User: The target is a VRR-NUC domain-containing protein.

Target sequence: MMSEKAFENKIKKFLKEKGCYFLKYNPEYFGIKGTPDLLICCNGYFLGIEVKRETGKPSKLQLKKIEEIKNAGGIAMVLYPSGFEKFKKLIEELWNE

Starting minibinder sequence: NELIDFLRGMREGLRRLLRKAEPRAEKRVNSMAKWARMFVAAAQRRFREAGAEEELREVDRLARELARLAREALRRIRRRARQ

Folding the sequences together gives this model.
Amino acid sequence: MMSEKAFENKIKKFLKEKGCYFLKYNPEYFGIKGTPDLLICCNGYFLGIEVKRETGKPSKLQLKKIEEIKNAGGIAMVLYPSGFEKFKKLIEELWNE
Amino acid sequence: NELIDFLRGMREGLRRLLRKAEPRAEKRVNSMAKWARMFVAAAQRRFREAGAEEELREVDRLARELARLAREALRRIRRRARQ
């Protein structure tokens, strides 16, 4: 089973290859609880991705923040290893828009 | 610096939104501008507290440019959405 850290590194590698900009959330920047782990800027889209190992569960606060990003016109999700192929397809589609 | 690099990425994103001016992209521009303001504020606080004057000046320049790009992108998108 892939660790959360290993999965995160796999995501970062893909984003680098696609030329997306990303930032690992650091509490020192904002101090806002529940902010997604990865913040991404890709072809004019803002994304917030909460990275989880396959058995991980997001907190209620994390789910609330995900909805807030979506309501503001961004993209947000909890991303598991099983969803990685779908995530890659999404990123590729954003570049085609 | 990673905050400055991310802000530059947001600048590129807004430049692309302005160039394309897709009629349906207004919400995306508003979202990007909102997040850009949040990242600018965080970067300004961090660099001010650290006495990082060079970085703070660059963030201030990026803040003005990000605001300008967002305004121009919205103007063009709204004009096209009415056609």

All structures and outcomes discussed here are a structural model's predictions, plausible but not verified by measurement.

In the first round, does mutating the binder's arginine 16 to isoleucine strengthen binding?

Reply: Yes, predicted binding strengthens. In helix 1, Arg16 hydrogen-bonds to target Asn43 and lies against Asn43 and Trp95. Ile16 keeps only the packing against Asn43. Elsewhere, binder Met38 gains contact with target Phe30, while binder Arg28 and Ser31 lose hydrogen bonds to the target backbone. A compact, nonpolar side chain may suit this spot, though the contacts do not clearly explain the gain. This variant becomes the reference.

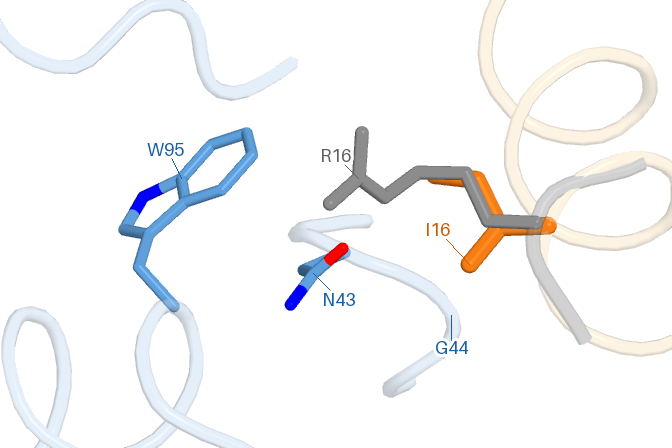
Arginine 16 to isoleucine, with the old side chain gray, the new one orange, and target Asn43, Gly44 and Trp95 blue. Each close-up shows one of several predicted models, with close polar atoms joined by dashes; the text goes by what most predictions agree on, which may be fewer bonds.

User: True or false: compared with the reference, methionine 10 to arginine changes binding very little.

Reply: False; predicted binding deteriorates sharply. Met10, in helix 1, rests against target Phe46, and with arginine there the binder cannot be placed reliably. The likely cause is the cost of burying a charge in a hydrophobic patch. Met10 stays.

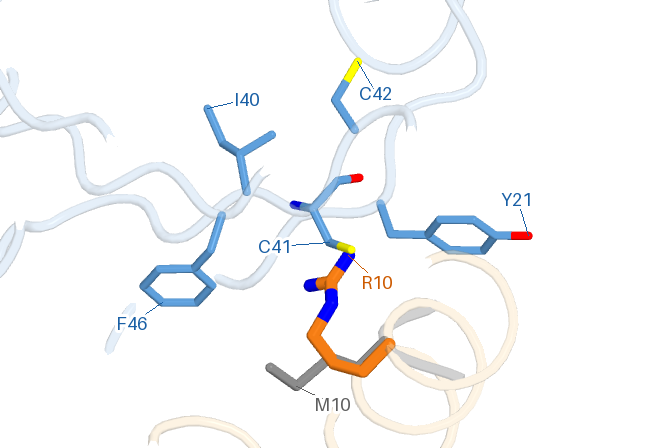
Methionine 10 to arginine, overlaid on the reference pose near target Ile40, Cys41 and Phe46.

User: Is combining leucine 3 to proline, serine 31 to isoleucine and phenylalanine 39 to alanine harmful or helpful to the complex?

Reply: Helpful, the model predicts. In helix 2, Ser31 only grazes target Phe46, Ala72, Gly73 and Gly74, whereas Ile31 sits snugly against them. The other mutations give up contact. Pro3, in helix 1, loses leucine's packing on target Tyr29 and just brushes Leu23. Ala39, in helix 2, trades phenylalanine's packing on target Leu23, Phe30 and Leu39 for a light touch on Phe30.

Binder Met10 and Arg45 gain contact with target Cys41 and Tyr29, respectively. Binder Glu2 loses its hydrogen bond to Tyr29, and binder Phe6 its contacts with Cys41 and Phe46. Better nonpolar packing at position 31 may outweigh the losses, but no mutation is isolated here. All three enter the reference.

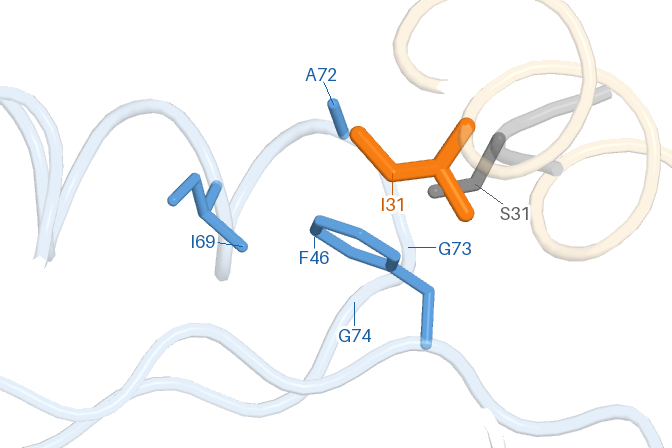
Serine 31 to isoleucine, with target Phe46, Ala72, Gly73 and Gly74.

User: Does lysine 27 to glycine strengthen binding?

Reply: No, modelled binding stays about the same. Lys27, in helix 2, hydrogen-bonds to the backbone of target Asn71 and lies along Ala72 and Gly73. Glycine hardly reaches the latter pair, and binder Met10 loses contact with target Cys41. The lysine's contacts seem dispensable, but the reference is unchanged.

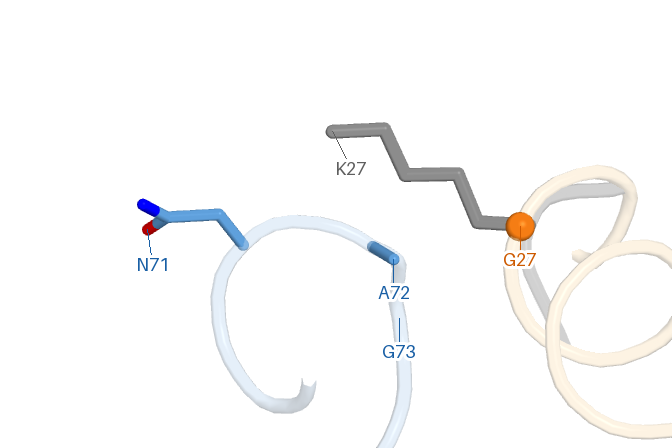
Lysine 27 to glycine, with target Asn71, Ala72 and Gly73.

User: True or false: glutamate 49 to aspartate changes binding very little.

Reply: True, as modelled. Glu49, in helix 2, sits near the similarly charged target Glu28. The shorter aspartate avoids that close approach and skims target Tyr29, which suggests that the repulsion costs little. Glu49 stays.

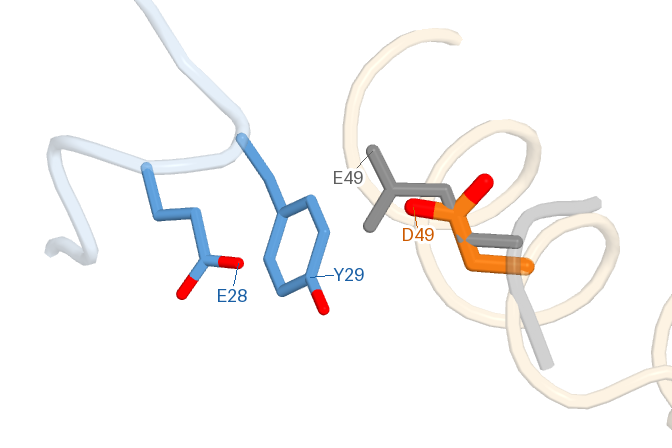
Glutamate 49 to aspartate, with target Glu28 and Tyr29.

User: Is a round with glutamate 2 to aspartate, arginine 28 to tryptophan and arginine 45 to asparagine harmful or helpful?

Reply: Very harmful, by prediction. In the reference, Glu2 in helix 1 contacts target Leu23. In helix 2, Arg28 hydrogen-bonds to the backbone of target Gly44 and leans on Tyr45, while the binder's Arg45 meets target Tyr29. The variant has no dependable binding arrangement, so its contacts are unknown and the blame cannot be divided. None of these mutations is kept.

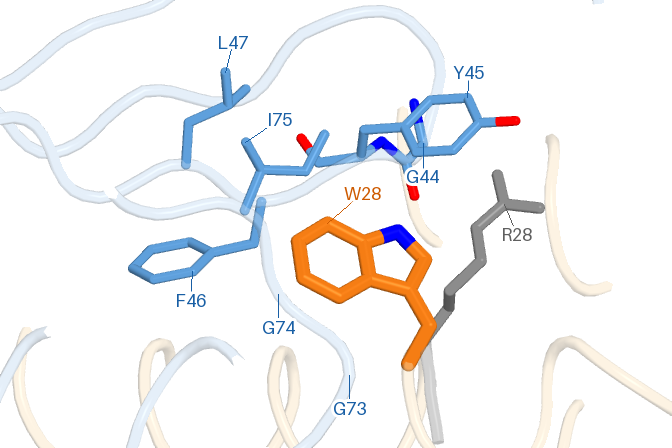
Arginine 28 to tryptophan, overlaid on the reference pose near target Gly44, Tyr45 and Phe46.

User: Does isoleucine 31 to valine strengthen binding?

Reply: No, expected binding is about the same. Valine, like isoleucine, fits against target Phe46, Ala72, Gly73 and Gly74. Both are nonpolar and branch close to the backbone, and isoleucine's extra carbon apparently adds little. The reference keeps Ile31.

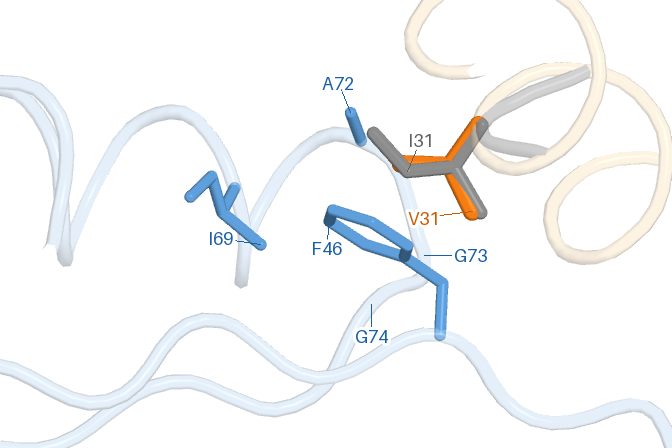
Isoleucine 31 to valine, with target Phe46, Ala72, Gly73 and Gly74.

User: True or false: glycine 13 to histidine changes binding very little.

Reply: False; computed binding is far weaker. Gly13, in helix 1, lightly touches target Cys41 and Gly44. Histidine presses against the target from Cys41 to Gly44 and hydrogen-bonds to the backbones of Cys41, Asn43 and Gly44. Binder Phe6 also gains contact with Cys41, while binder Lys27 loses its bond to target Asn71. The added contacts do not explain the decline, but the ring may crowd a place where the helix runs close to the target. Gly13 stays.

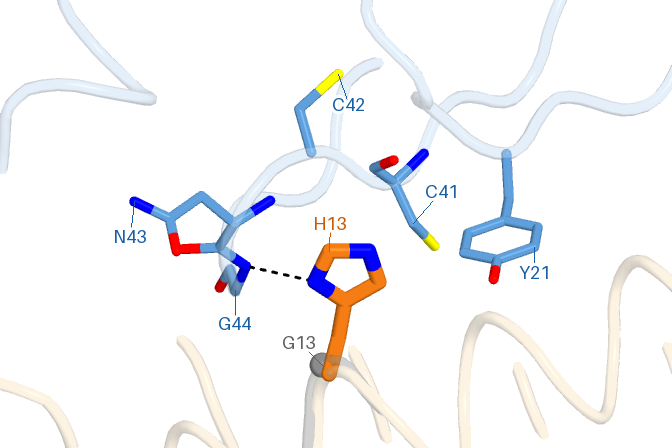
Glycine 13 to histidine, with target Cys41, Cys42, Asn43 and Gly44.

User: Are aspartate 5 to histidine, glycine 13 to alanine and arginine 46 to lysine together harmful or helpful?

Reply: Neither; the prediction is roughly neutral. In helix 1, His5 rests on target Tyr21, which Asp5 only grazes, and Ala13 brushes target Gly44 but no longer Cys41. In helix 2, Lys46 preserves arginine's contact with target Tyr29. Binder Phe6 gains contact with target Cys41. Position 13 seems to have room for a methyl group, at least in this combination. The reference stands.

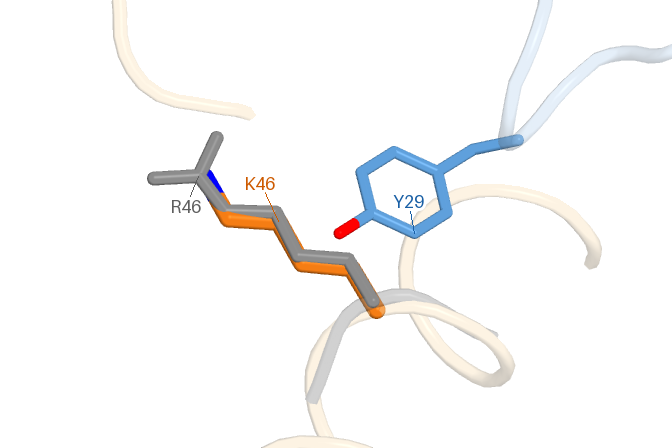
Arginine 46 to lysine, with target Tyr29.

User: Does glutamate 2 to lysine strengthen binding?

Reply: No, predicted binding gets weaker. Glu2 lies against target Leu23, which lysine scarcely reaches, and binder Met10 loses contact with target Cys41. Besides the lost packing, a positive charge may be unwelcome near target Lys24, or at the start of a helix, where negative charges are generally stabilizing. Glu2 stays.

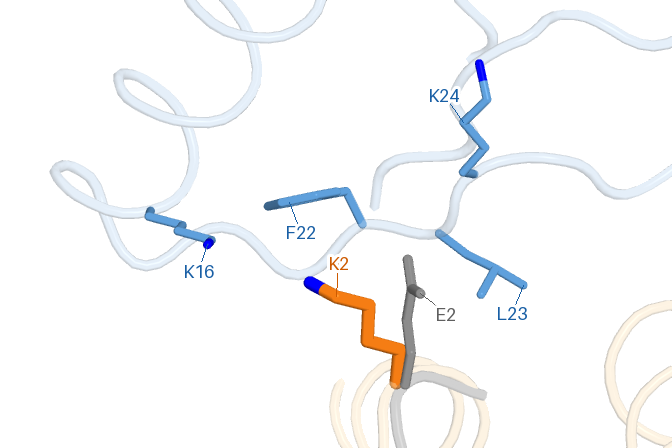
Glutamate 2 to lysine, with target Lys16, Phe22, Leu23 and Lys24.

User: True or false: combining aspartate 5 to tyrosine, methionine 10 to tryptophan and lysine 27 to tyrosine changes binding very little.

Reply: False; modelled binding falls steeply. In the reference, Asp5 skims target Tyr21, Met10 nestles against target Cys41 and Phe46, and Lys27 runs along target Asn71 to Gly73. The variant's placement is too uncertain to assign contacts. Tryptophan may be too bulky for position 10, which also takes arginine badly, but either tyrosine could contribute. Nothing carries forward.

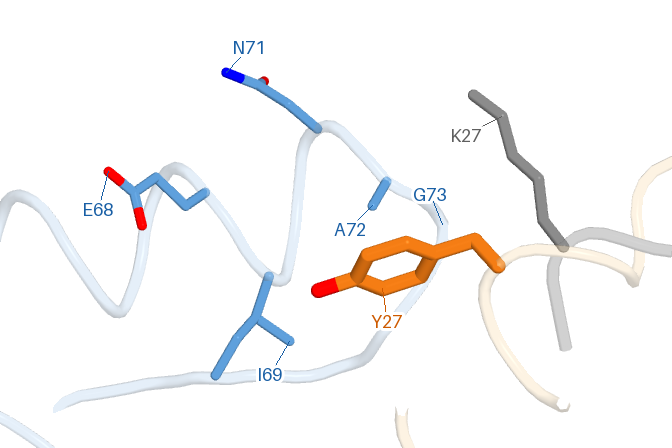
Lysine 27 to tyrosine, with target Asn71, Ala72 and Gly73.

User: Is tryptophan 35 to leucine harmful or helpful?

Reply: Strongly harmful in the model. Trp35, in helix 2, spans target Thr35, Leu39, Phe46 and Ile69, and with leucine no well-defined complex emerges. Although also hydrophobic, leucine is probably too small to cover this broad patch. Trp35 stays.

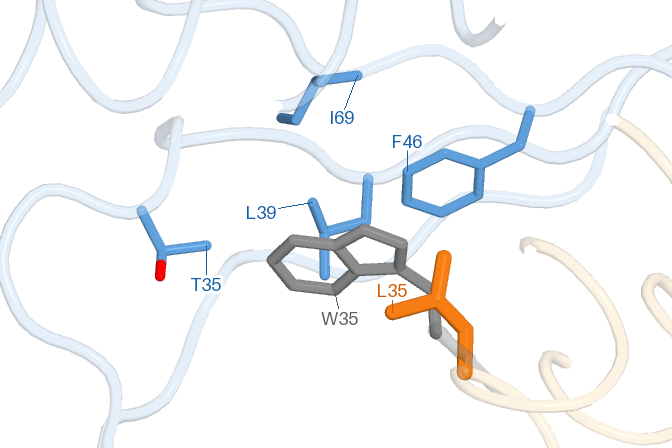
Tryptophan 35 to leucine, with target Thr35, Leu39, Phe46 and Ile69.

User: Does arginine 28 to alanine strengthen binding?

Reply: No, binding is predicted to be much weaker. Alanine's side chain cannot make arginine's hydrogen bond to the backbone of target Gly44, and it offers little surface to Tyr45. The binder's position becomes uncertain, suggesting that Arg28 is an anchor. It remains in the reference.

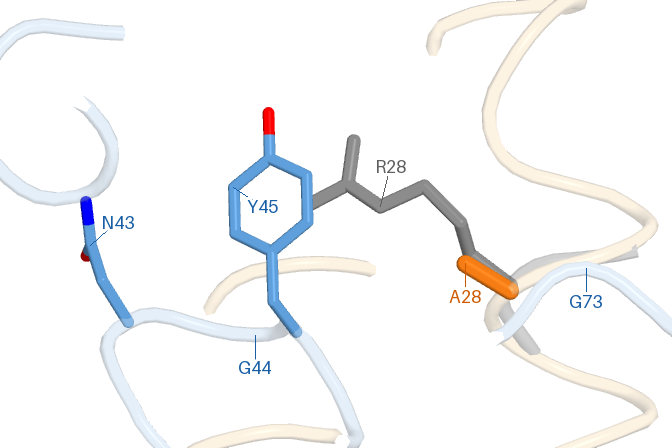
Arginine 28 to alanine, overlaid on the reference pose near target Gly44 and Tyr45.

User: True or false: aspartate 5 to glutamate, leucine 17 to isoleucine and leucine 66 to methionine together change binding very little.

Reply: True, according to the prediction. In helix 1, Glu5 and Ile17 turn glancing contacts with target Tyr21 and Gly44, respectively, into closer packing. Position 66, in helix 3, has no consistent target contact either way. Binder Glu2 loses target Leu23 and binder Met10 loses target Cys41, so small gains and losses may cancel. The reference is unchanged.

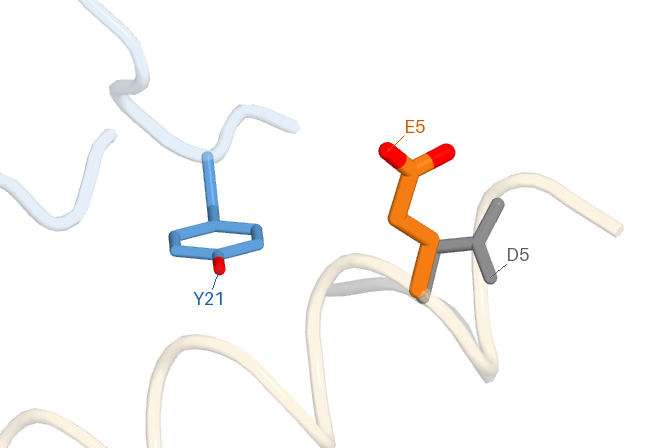
Aspartate 5 to glutamate, with target Tyr21.

User: Is a round with arginine 28 to leucine, isoleucine 31 to methionine and methionine 38 to isoleucine harmful or helpful?

Reply: Harmful, by a wide predicted margin. All three lie in helix 2. Leu28 gives up target Gly44 and Tyr45, and its backbone hydrogen-bonds to that of target Ala72. Met31 keeps Ala72 but shifts from target Phe46, Gly73 and Gly74 to Glu68 and Ile69. Ile38 keeps target Ile32 and adds Phe30.

Elsewhere, binder Glu2 gains target Phe22, binder Lys27 loses target Asn71 and Gly73, and binder Met32 loses target Cys41. Given the alanine result, removing Arg28 is a plausible cause, though this round does not isolate it. None is kept.

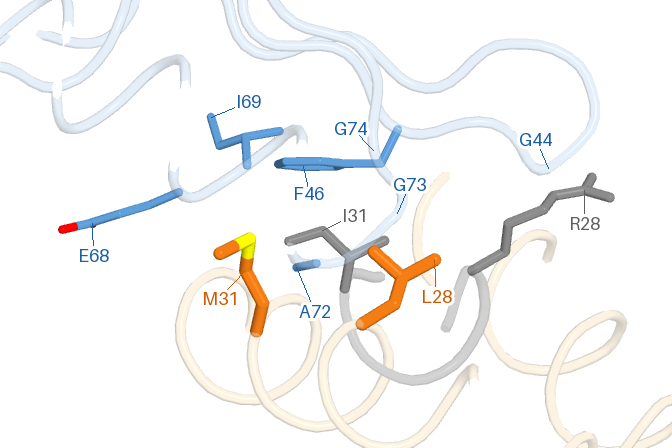
Isoleucine 31 to methionine and arginine 28 to leucine, with target Gly44, Phe46, Glu68, Ile69 and Ala72.

User: Does lysine 20 to arginine strengthen binding?

Reply: No, computed binding hardly changes. Lys20, in helix 1, hydrogen-bonds to the backbone of target Glu97, whereas arginine bonds to target Asn43. Binder Ala39 also settles against target Phe30. One polar contact seems to substitute for the other, and Lys20 stays.

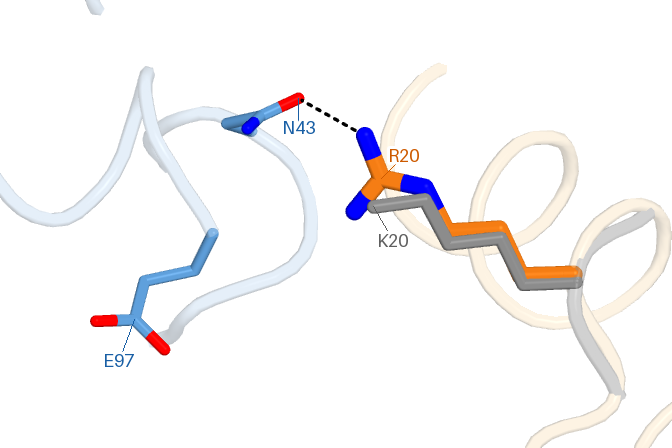
Lysine 20 to arginine, with target Asn43 and Glu97.

User: True or false: isoleucine 31 to phenylalanine changes binding very little.

Reply: False; expected binding deteriorates greatly. Phe31 still meets target Phe46, Ala72 and Gly74, exchanging Gly73 for Ile69. That swap alone hardly explains the drop, but the large, rigid ring may fit poorly in a space that suits isoleucine and valine. Ile31 stays.

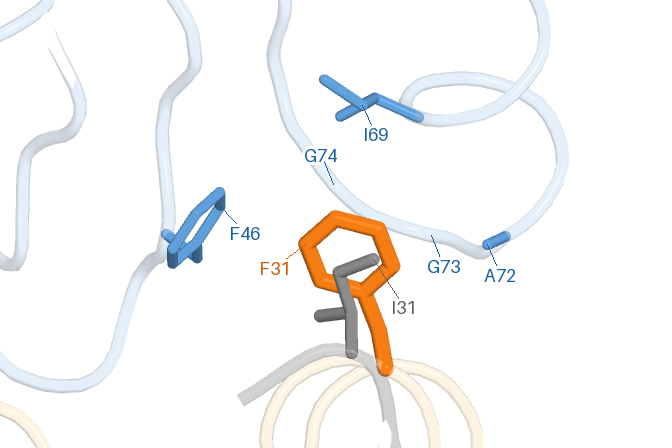
Isoleucine 31 to phenylalanine, with target Phe46, Ile69, Ala72, Gly73 and Gly74.

User: Which design ranks best overall?

Reply: The reference after the third round, which carries leucine 3 to proline, arginine 16 to isoleucine, serine 31 to isoleucine and phenylalanine 39 to alanine. Its predicted binding is far better than the starting design's, and its interface is modelled with confidence.

Final sequence: NEPIDFLRGMREGLRILLRKAEPRAEKRVNIMAKWARMAVAAAQRRFREAGAEEELREVDRLARELARLAREALRRIRRRARQ

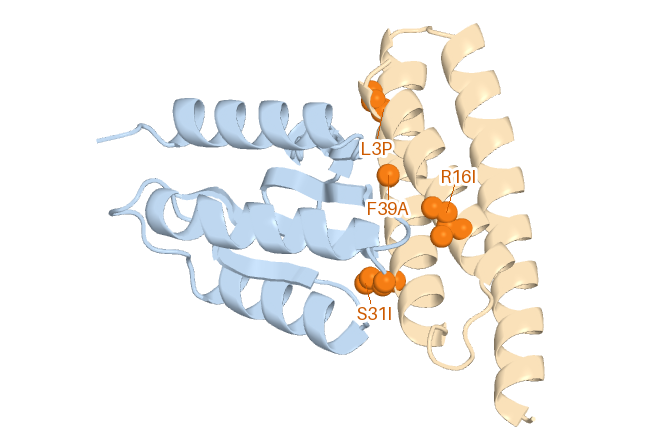
The whole final complex, with the target pale blue, the binder pale orange, and side chains that differ from the start as orange spheres.

User: What does this target want from a binder?

Reply: The predictions favor well-fitted hydrophobic side chains from helices 1 and 2 around target Phe46: a broad tryptophan at binder position 35, a flexible, uncharged methionine at 10, and a compact isoleucine or valine at 31. They also favor arginine at 28, reaching target Gly44 and Tyr45, along with isoleucine over arginine at 16 and glutamate over lysine at 2. Position 13 appears to need glycine or perhaps alanine. Binder Phe6 covers the target strands around Tyr21 to Leu23, Leu39 and Ile40, though no round tests it.

Binder positions 5, 17, 20, 27, 46, 49 and 66 accept some substitutions with little predicted effect. The changes to avoid, as modelled, are a positive charge at 2 or 10, a bulky ring at 13 or 31, and a smaller side chain at 28 or 35.